The target was a bacterial ADP-ribosylglycohydrolase family protein.

Target sequence: MNDHKPQWTGIKDRITGALLGLAAGDRIGGPLQFALRLAESLLKHARYDRGDVFRRYLVWYREGAFDTGPVAERVLSLAHSGIPVDSAVLHVDRELEGKTAGCNPAHRAAPIAMALTIPDETVAETARQQASLTHHHPLAGDAAAAVAVLCRTLIRGHSWETALDRAGDGRMPAIRTALDPADYGTLVPSGFAPETLRAATHFVNRATCFEDALAASLRFAGGANYAPVLVGTIGGARWGARQIPASELGHCLDRNRVERVAKAFCLSPFS

Starting minibinder sequence: MDFFQEDAPDYAKRYAKRIVKRYAKRPDSEDREIALKSFESSHKEYYDEKTLKELIELFKKGIKKFIKKK

Predicted starting complex, target first:
């Protein structure tokens, strides 16, 4: 990869922006911890390795994982006791009577968009596959697919409007509606994946810069650590790392690890 | 959701301890208040009102203990 080519400079900036933006939006840290482990697995294997990603999550769980969310926590608890991951995921979905359409898989999906060795046409499916490590409900995976395609399209340098169009193509109706900037429905600061994505799309769509998008989403969310994570991720992909003020990362305890991982995607032949 | 309810007090204690430990190196009380609100938001659908209130109080006590040590 040649650093002085103009298109590589912009692509590297938006790759870095997606991860730094995720870190900026994630005020608690659980989403970032999932994303870092997915990212590090992708860097090690140059492909999505379902077993390695889950192993990294399970190691983190055993080390005292925090902010995992109740769905992922319960899956990891069952897997820790020896239950295979697919069985654990189905068990948790049954325990919760199908209420597993949470936004956590979308929160952690950005590394799939950052890993350019994953072909554009397989980004959506890869995002759905990683979602199934913790969440059975198809809306959780489809929201993750939308975020990954949205970020990949922005990383490639396409317009916001093109990114929305591609992110919606092939998605379930609730996800397509969440991506529609003309939808004036009420925003809810919840972790239900379509609502989280809808709020994030709204704030990124209305803003002219990263800082304004994130600040508005934080005022909207209060303590609900859902929409701001996606606003930071998508906004970072949209505006790039150079447009993320350093002050937006002041809360991030893992800043050095985030910067190392982002740099690795930019230096690797598969980025 | 009987499983989540039966384990709730032990879960809340572990969760609060892990959050307090994570924020031990940060002086900003505003981030800790955001963590409290995030805990409430992410768990209110899985616990009845009484259990959630007890979990929130255990979490608050853990946060306050950390603040006093500063």
């Amino acid at each position: 990869m040649n650093d002085h080519k103009p298109q590589w400079t912009g692509i590297k900036d938006r790759i870095t922006g997606a991860l730094l933006g995720l870190a900026a939006g994630d005020r608690i840290g659980g989403p970032l911890q999932f994303a870092l482990r997915l990212a590090e697995s992708l860097l090690k294997h140059a492909r999505y390795d379902r077993g390695d990603v889950f192993r990294r999550y399970l190691v983190w769980y055993r080390e005292g994982a925090f902010d995992t969310g109740p769905v992922a926590e319960r899956v990891l608890s069952l897997a820790h006791s020896g239950i295979p991951v697919d069985s654990a995921v189905l068990h948790v979905d049954r325990e919760l009577e199908g209420k597993t359409a949470g936004c956590n898989p979308a929160h952690r999906a950005a590394p799939i968009a950052m890993a350019l060795t994953i072909p554009d046409e397989t980004v959506a499916e890869t995002a759905r596959q990683q979602a199934s490590l913790t969440h059975h409900h198809p809306l959780a995976g489809d929201a993750a697919a939308a975020v990954a395609v949205l970020c990949r399209t922005l990383i490639r340098g396409h317009s916001w409007e093109t990114a929305l169009d591609r992110a919606g193509d092939g998605r379930m109706p609730a996800i397509r509606t969440a991506l529609d900037p003309a939808d004036y429905g009420t925003l809810v600061p919840s972790g239900f994946a379509p609502e989280t994505l809808r709020a994030a799309t709204h704030f990124v769509n209305r803003a002219t810069c990263f800082e304004d998008a994130l600040a508005a989403s934080l005022r909207f969310a209060g303590g609900a650590n859902y929409a701001p994570v996606l606003v930071g991720t998508i906004g970072g992909a949209r505006w790039g790392a150079r447009q993320i003020p350093a002050s937006e990362l002041g809360h991030c305890l893992d800043r050095n690890r985030v910067e190392r991982v982002a740099k690795a995607f930019c230096l690797s032949p598969f980025s | 959701m009987d499983f989540f309810q039966e384990d709730a007090p032990d879960y809340a204690k572990r969760y609060a301890k892990r959050i307090v430990k994570r924020y031990a190196k940060r002086p900003d009380s505003e981030d800790r208040e955001i963590a409290l609100k995030s805990f409430e938001s992410s768990h209110k659908e899985y616990y009845d009102e009484k259990t959630l209130k007890e979990l929130i109080e255990l979490f608050k006590k853990g946060i306050k203990k950390f603040i006093k040590k500063k």

All structures and binding outcomes described here were computed rather than measured.

The variant carrying D7F, A8Y, D31F and S42D was predicted to bind far more strongly than the starting design and became the baseline. In helix 2, D42 kept serine's backbone hydrogen bond to target Y226, added a side-chain bond to it and packed against target P70, despite the like charge of target D67 nearby. F7 and Y8 made no steady contact and F31 only grazed the target, so D42 offered the clearest, though unisolated, explanation.

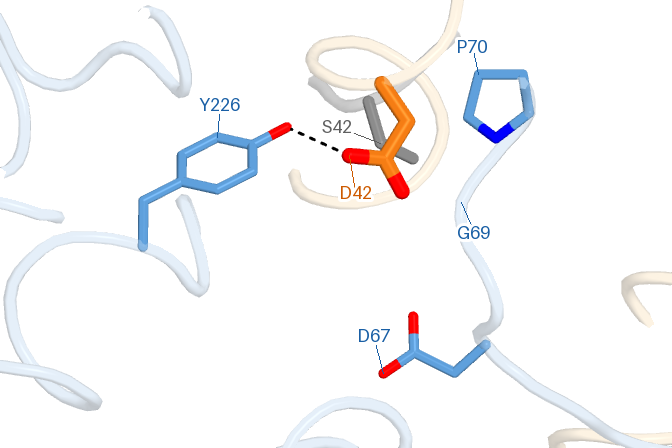
S42D beside target D67, P70 and Y226, with the old side chain gray, the new one orange and target residues blue. Throughout, dashed lines are the polar contacts of just the one model drawn; only those that persist from model to model count as bonds in the text.

Applying A35I and S38N yielded a tighter predicted binder, which became the baseline. Both small helix 2 residues had only brushed the target. Their larger replacements packed against target I28, and N38 also lay against target N225 and hydrogen-bonded to its backbone, suggesting that the pair filled unused space.

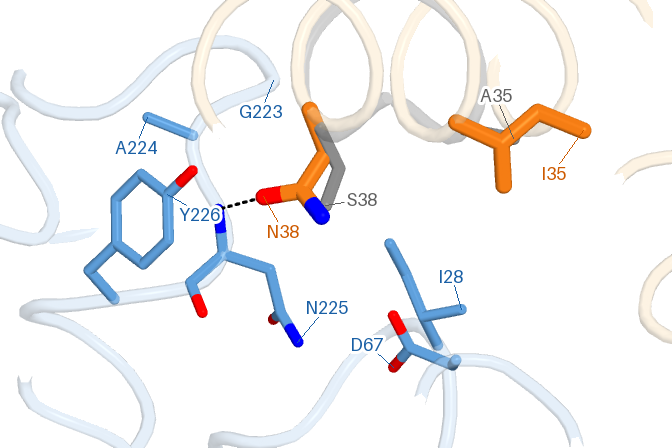
S38N and A35I with target I28, N225 and Y226.

Compared with the baseline, F3R, D42N and Y46L produced far looser predicted binding and were discarded. R3 lost phenylalanine's packing on target R74, E95 and L96. L46 still touched target P70 and L96 but lacked tyrosine's hydrogen bond to the target K99 backbone. N42 preserved the bonds to target Y226, and the loss could not be assigned to one mutation.

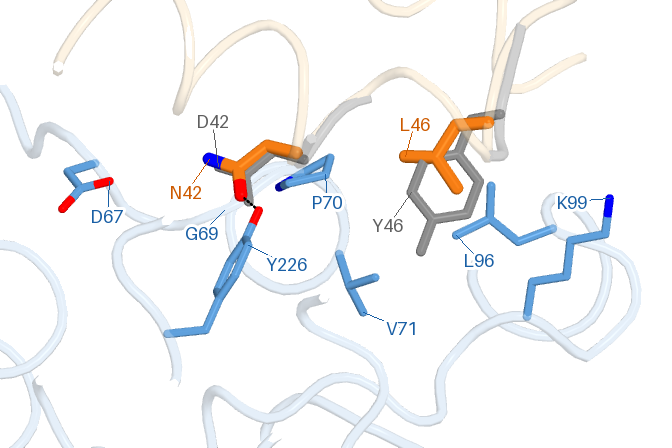
D42N and Y46L near target P70, L96, K99 and Y226.

The design with R18M, I35P and N38Y ranked far below the baseline in predicted binding and was dropped. No reliable complex was obtained. Methionine could not reproduce R18's salt bridge to target E73, proline may have distorted helix 2 where it met target I28, and tyrosine may have been too bulky beside target N225.

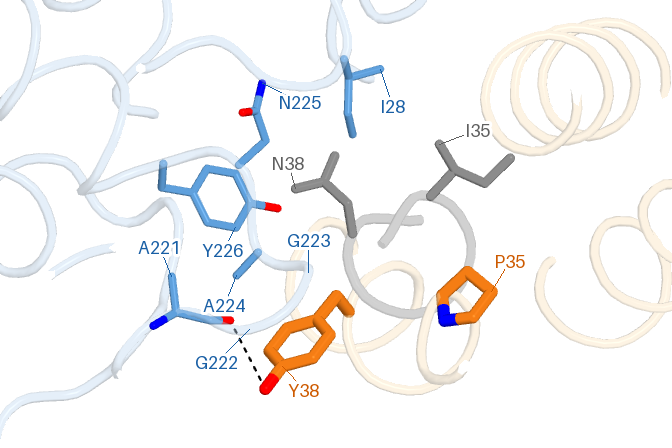
N38Y and I35P with target I28 and N225.

The combination of M1L, E6N, Y11L and R22K was a weaker predicted binder and was not kept. K22 retained arginine's packing on target F66 and L253 and its salt bridge to target D254. L1 gained packing on target L96 and E97, while positions 6 and 11 lost only glancing contacts. Binder F3 left target L96 and binder Y15 left target D67, but new contacts formed elsewhere, leaving the decline largely unexplained.

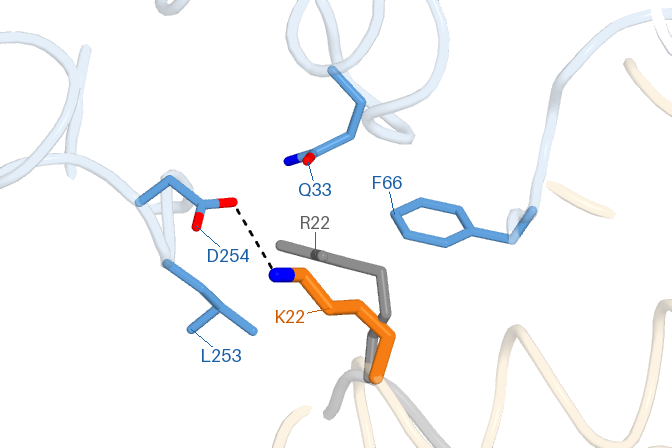
R22K with target F66, L253 and D254.

The predicted outcome for R18N, R22Y and A24G was a gain, and this design became the baseline. In helix 1, N18 packed against target G64 and A65 and hydrogen-bonded to the latter's backbone, while binder R14 took over the salt bridge to target E73. Y22 lay against target F66 and L253 and replaced the salt bridge to target D254 with a hydrogen bond, plausibly suiting a site both hydrophobic and polar. The loop residue G24 made no steady contact.

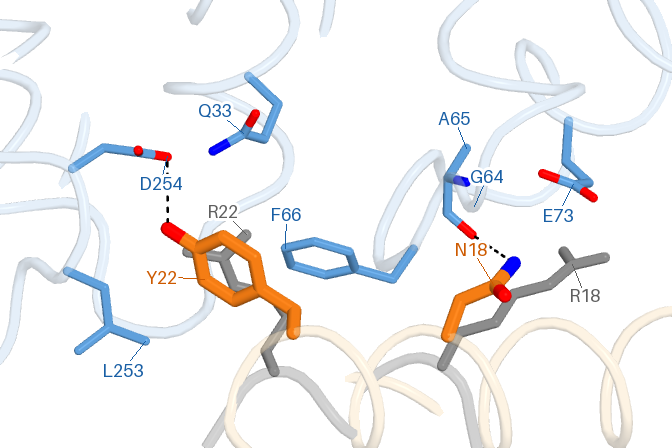
R22Y and R18N with target G64, A65, F66, E73, L253 and D254.

The variant with F3Y, Y11F and E45M kept about the same predicted strength, and the baseline was unchanged. Y3 held target R74 and E95 but lost L96, F11 still packed against target E73, and M45 gained packing on target K99. These small exchanges may have offset one another.

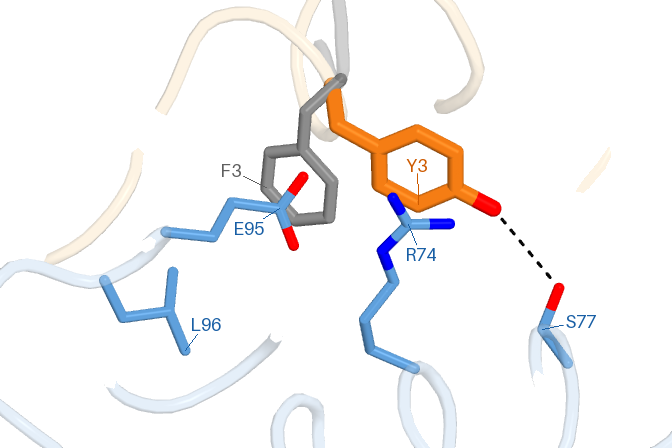
F3Y with target R74, E95 and L96.

Introducing Y15F, I19L and I35V yielded a roughly equivalent predicted binder, which was not adopted. F15 still lay against target F66 and D67, L19 against target F66, and V35 packed on target I28. Hydrophobic character appeared to matter more here than exact shape.

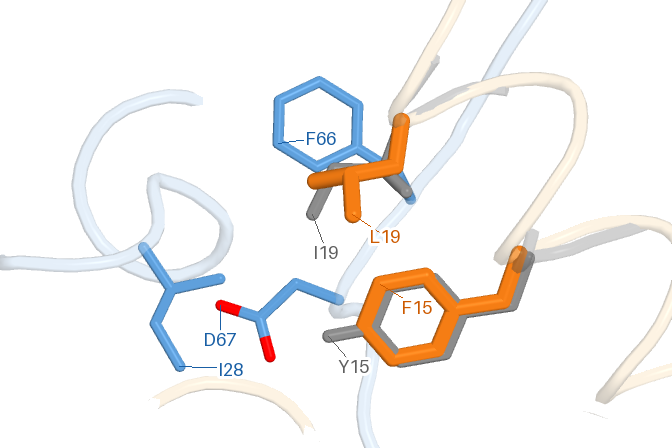
Y15F and I19L with target F66 and D67.

Relative to the baseline, F7Q, Y23F and D42W produced far looser predicted binding and were rejected. Q7 lost the packing that F7 by then made on target E73 and R74. F23 lacked the hydroxyl that had bonded to the target I28 backbone. W42 spread over target D67, G69, P70 and Y226 but gave up the side-chain bond to that tyrosine, so broader packing apparently failed to offset these losses.

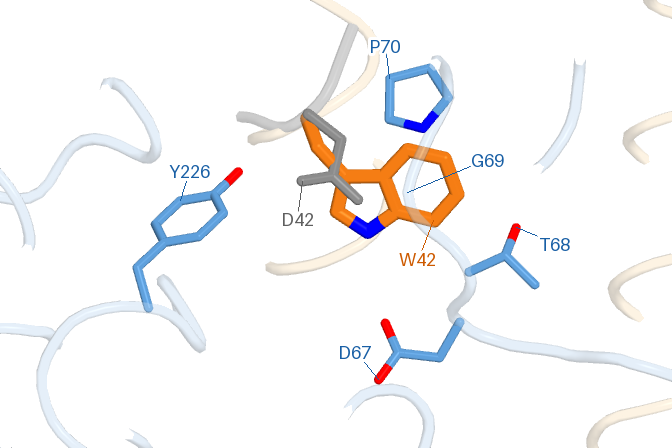
D42W with target D67, G69, P70 and Y226.

The design with Y11R, K21R and Y46F ranked about level with the baseline in predicted binding and was set aside. R11 still packed against target E73, although near the like charge of target R74, and R21 lost lysine's hydrogen bond to the target E63 backbone. F46 kept target P70 and L96 while losing target K99, suggesting that the tyrosine hydroxyl was dispensable.

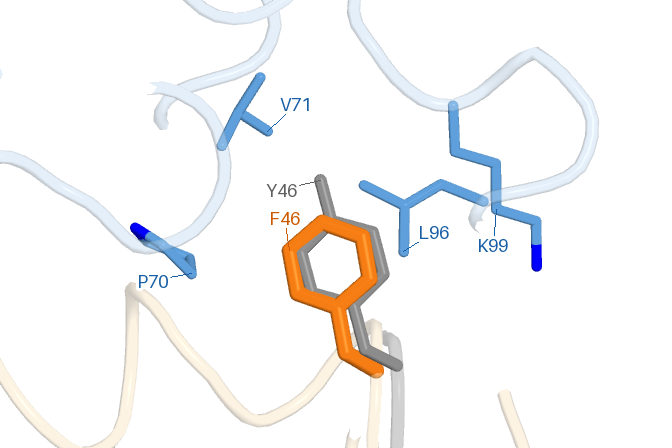
Y46F with target P70, L96 and K99.

The variant carrying Y15F, I19D, K21R and F31L was a far weaker predicted binder and was discarded. It could not be placed reliably on the target. Y15F and K21R had each appeared in neutral designs, and F31 only grazed target R27. The likeliest cause was therefore I19D, which put a charge where a hydrophobic side chain had met target F66.

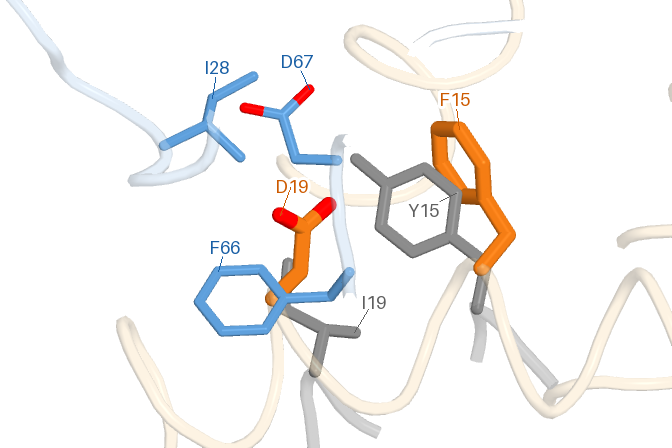
Y15F and I19D, overlaid on the earlier design's pose, with target I28, F66 and D67.

The predicted outcome for Y11F, F31M, K37Y and H43N was essentially no change, and the baseline stood. F11 added target P70 to its contact with target E73, and Y37 packed against target G223 and A224, where lysine had barely reached. M31 remained peripheral and N43 kept histidine's contact with target P70. The added packing brought no evident benefit.

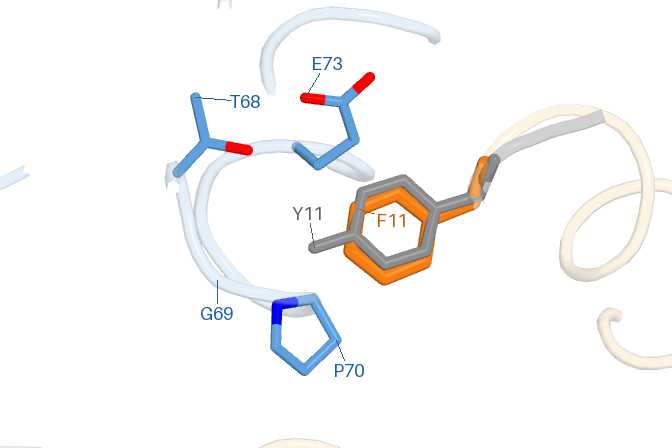
Y11F with target P70 and E73.

The variant with F7H, Y11K, I19Y and D42L lost predicted strength and was dropped. H7 no longer held target E73 and R74, and K11 only brushed the surface. Y19 reached target I28 as well as F66, but neighbouring binder Y15 lost its packing on target F66 and D67. L42 kept the backbone bond to target Y226 without the side-chain bond, again pointing to positions 7 and 42, though neither was isolated.

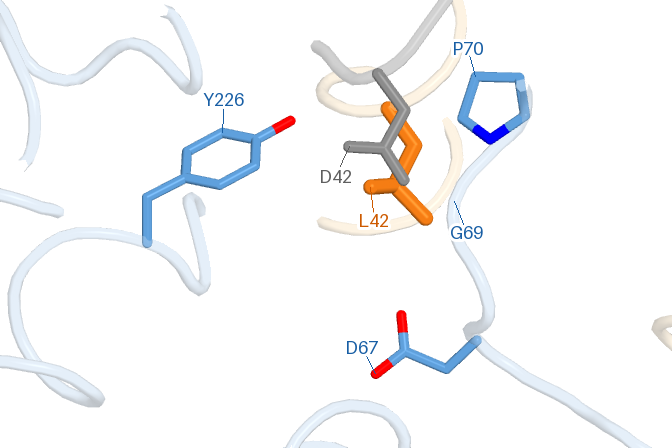
D42L with target D67, G69, P70 and Y226.

Applying F3K, Y11N and R26Q yielded a predicted binder comparable to the baseline, which was retained. N11 still packed against target E73. K3 lost nearly all of phenylalanine's contacts, and Q26, in a binder loop, lost arginine's packing and hydrogen bond with target H251. Those contacts therefore seemed to contribute little.

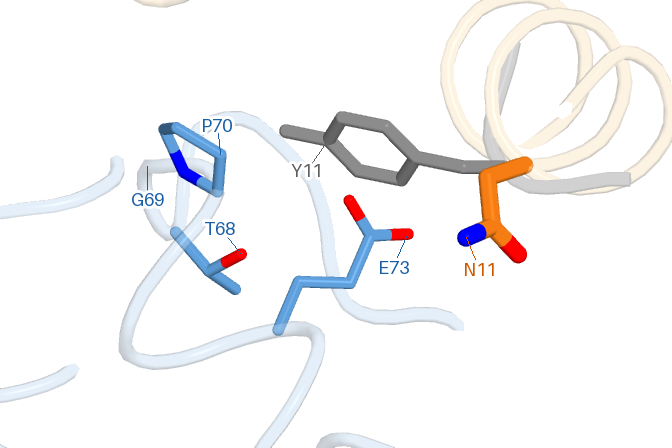
Y11N with target G69, P70 and E73.

Compared with the baseline, F4L, E45P and G62S produced tighter predicted binding and were carried forward. In helix 2, E45 had only grazed target K99, whereas the P45 backbone hydrogen-bonded to it, perhaps because proline restrained the local conformation. Neither position 4 nor position 62, in helix 3, made steady contact before or after, although indirect effects remained possible.

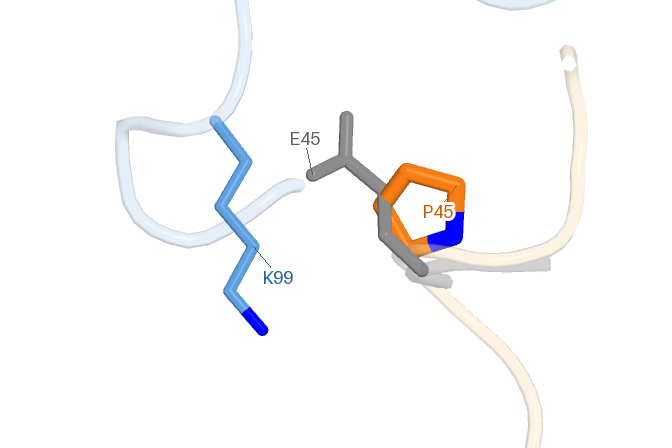
E45P with target K99.

The design with I34F and K37E ranked about level with the baseline in predicted binding and was not adopted. F34 extended isoleucine's packing on target I28 and G223 to R27, G222 and N225. However, E37 lost lysine's packing and its hydrogen bond to the target A221 backbone, and binder N38 traded its bond to target N225 for one to G223. Gains and losses may have cancelled.

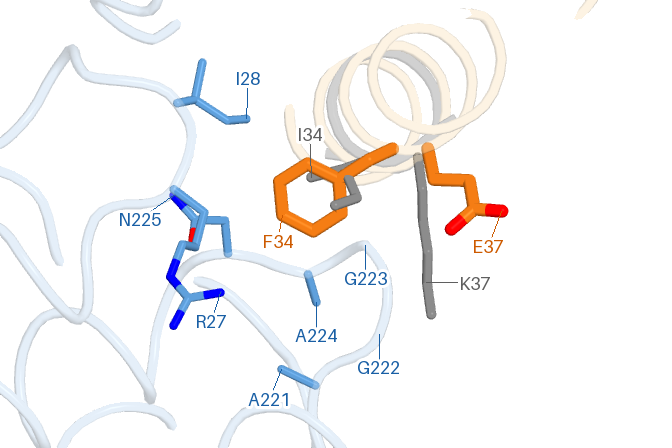
I34F and K37E with target R27, I28, A221, G222, G223 and N225.

The best design carried F4L, D7F, A8Y, R18N, R22Y, A24G, D31F, A35I, S38N, S42D, E45P and G62S. It had a confidently modelled interface and was predicted to bind far better than the start.

Final sequence: MDFLQEFYPDYAKRYAKNIVKYYGKRPDSEFREIILKNFESDHKPYYDEKTLKELIELFKKSIKKFIKKK

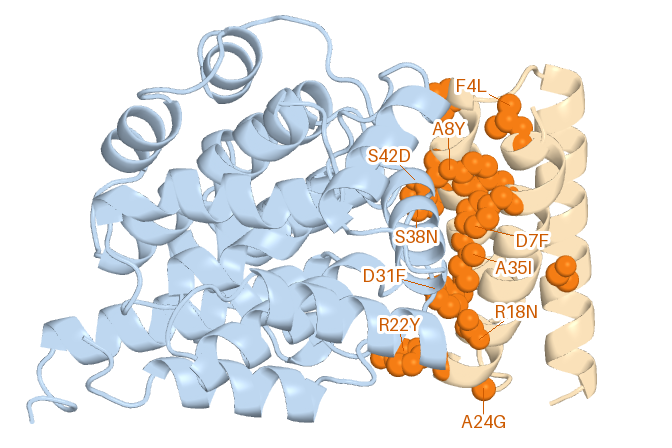
The final complex, with the target pale blue, the binder pale orange and side chains differing from the start as orange spheres.

Overall, the predictions favored hydrophobic binder residues at 15 and 19 against target F66 and at 34 and 35 against target I28, with aromatic rings at 7 against target E73 and R74 and at 46 against target P70 and L96. They also favored well-placed hydrogen bonds: binder N18, Y23, N38 and P45 to target A65, I28, N225 and K99, respectively, binder Y22 to target D254, and binder D42 to target Y226. Position 11 tolerated varied chemistry. Designs that replaced D42, removed F7, charged position 19 or placed proline at 35 were all predicted to bind worse, so these changes appeared best avoided, although each was tested only alongside other mutations.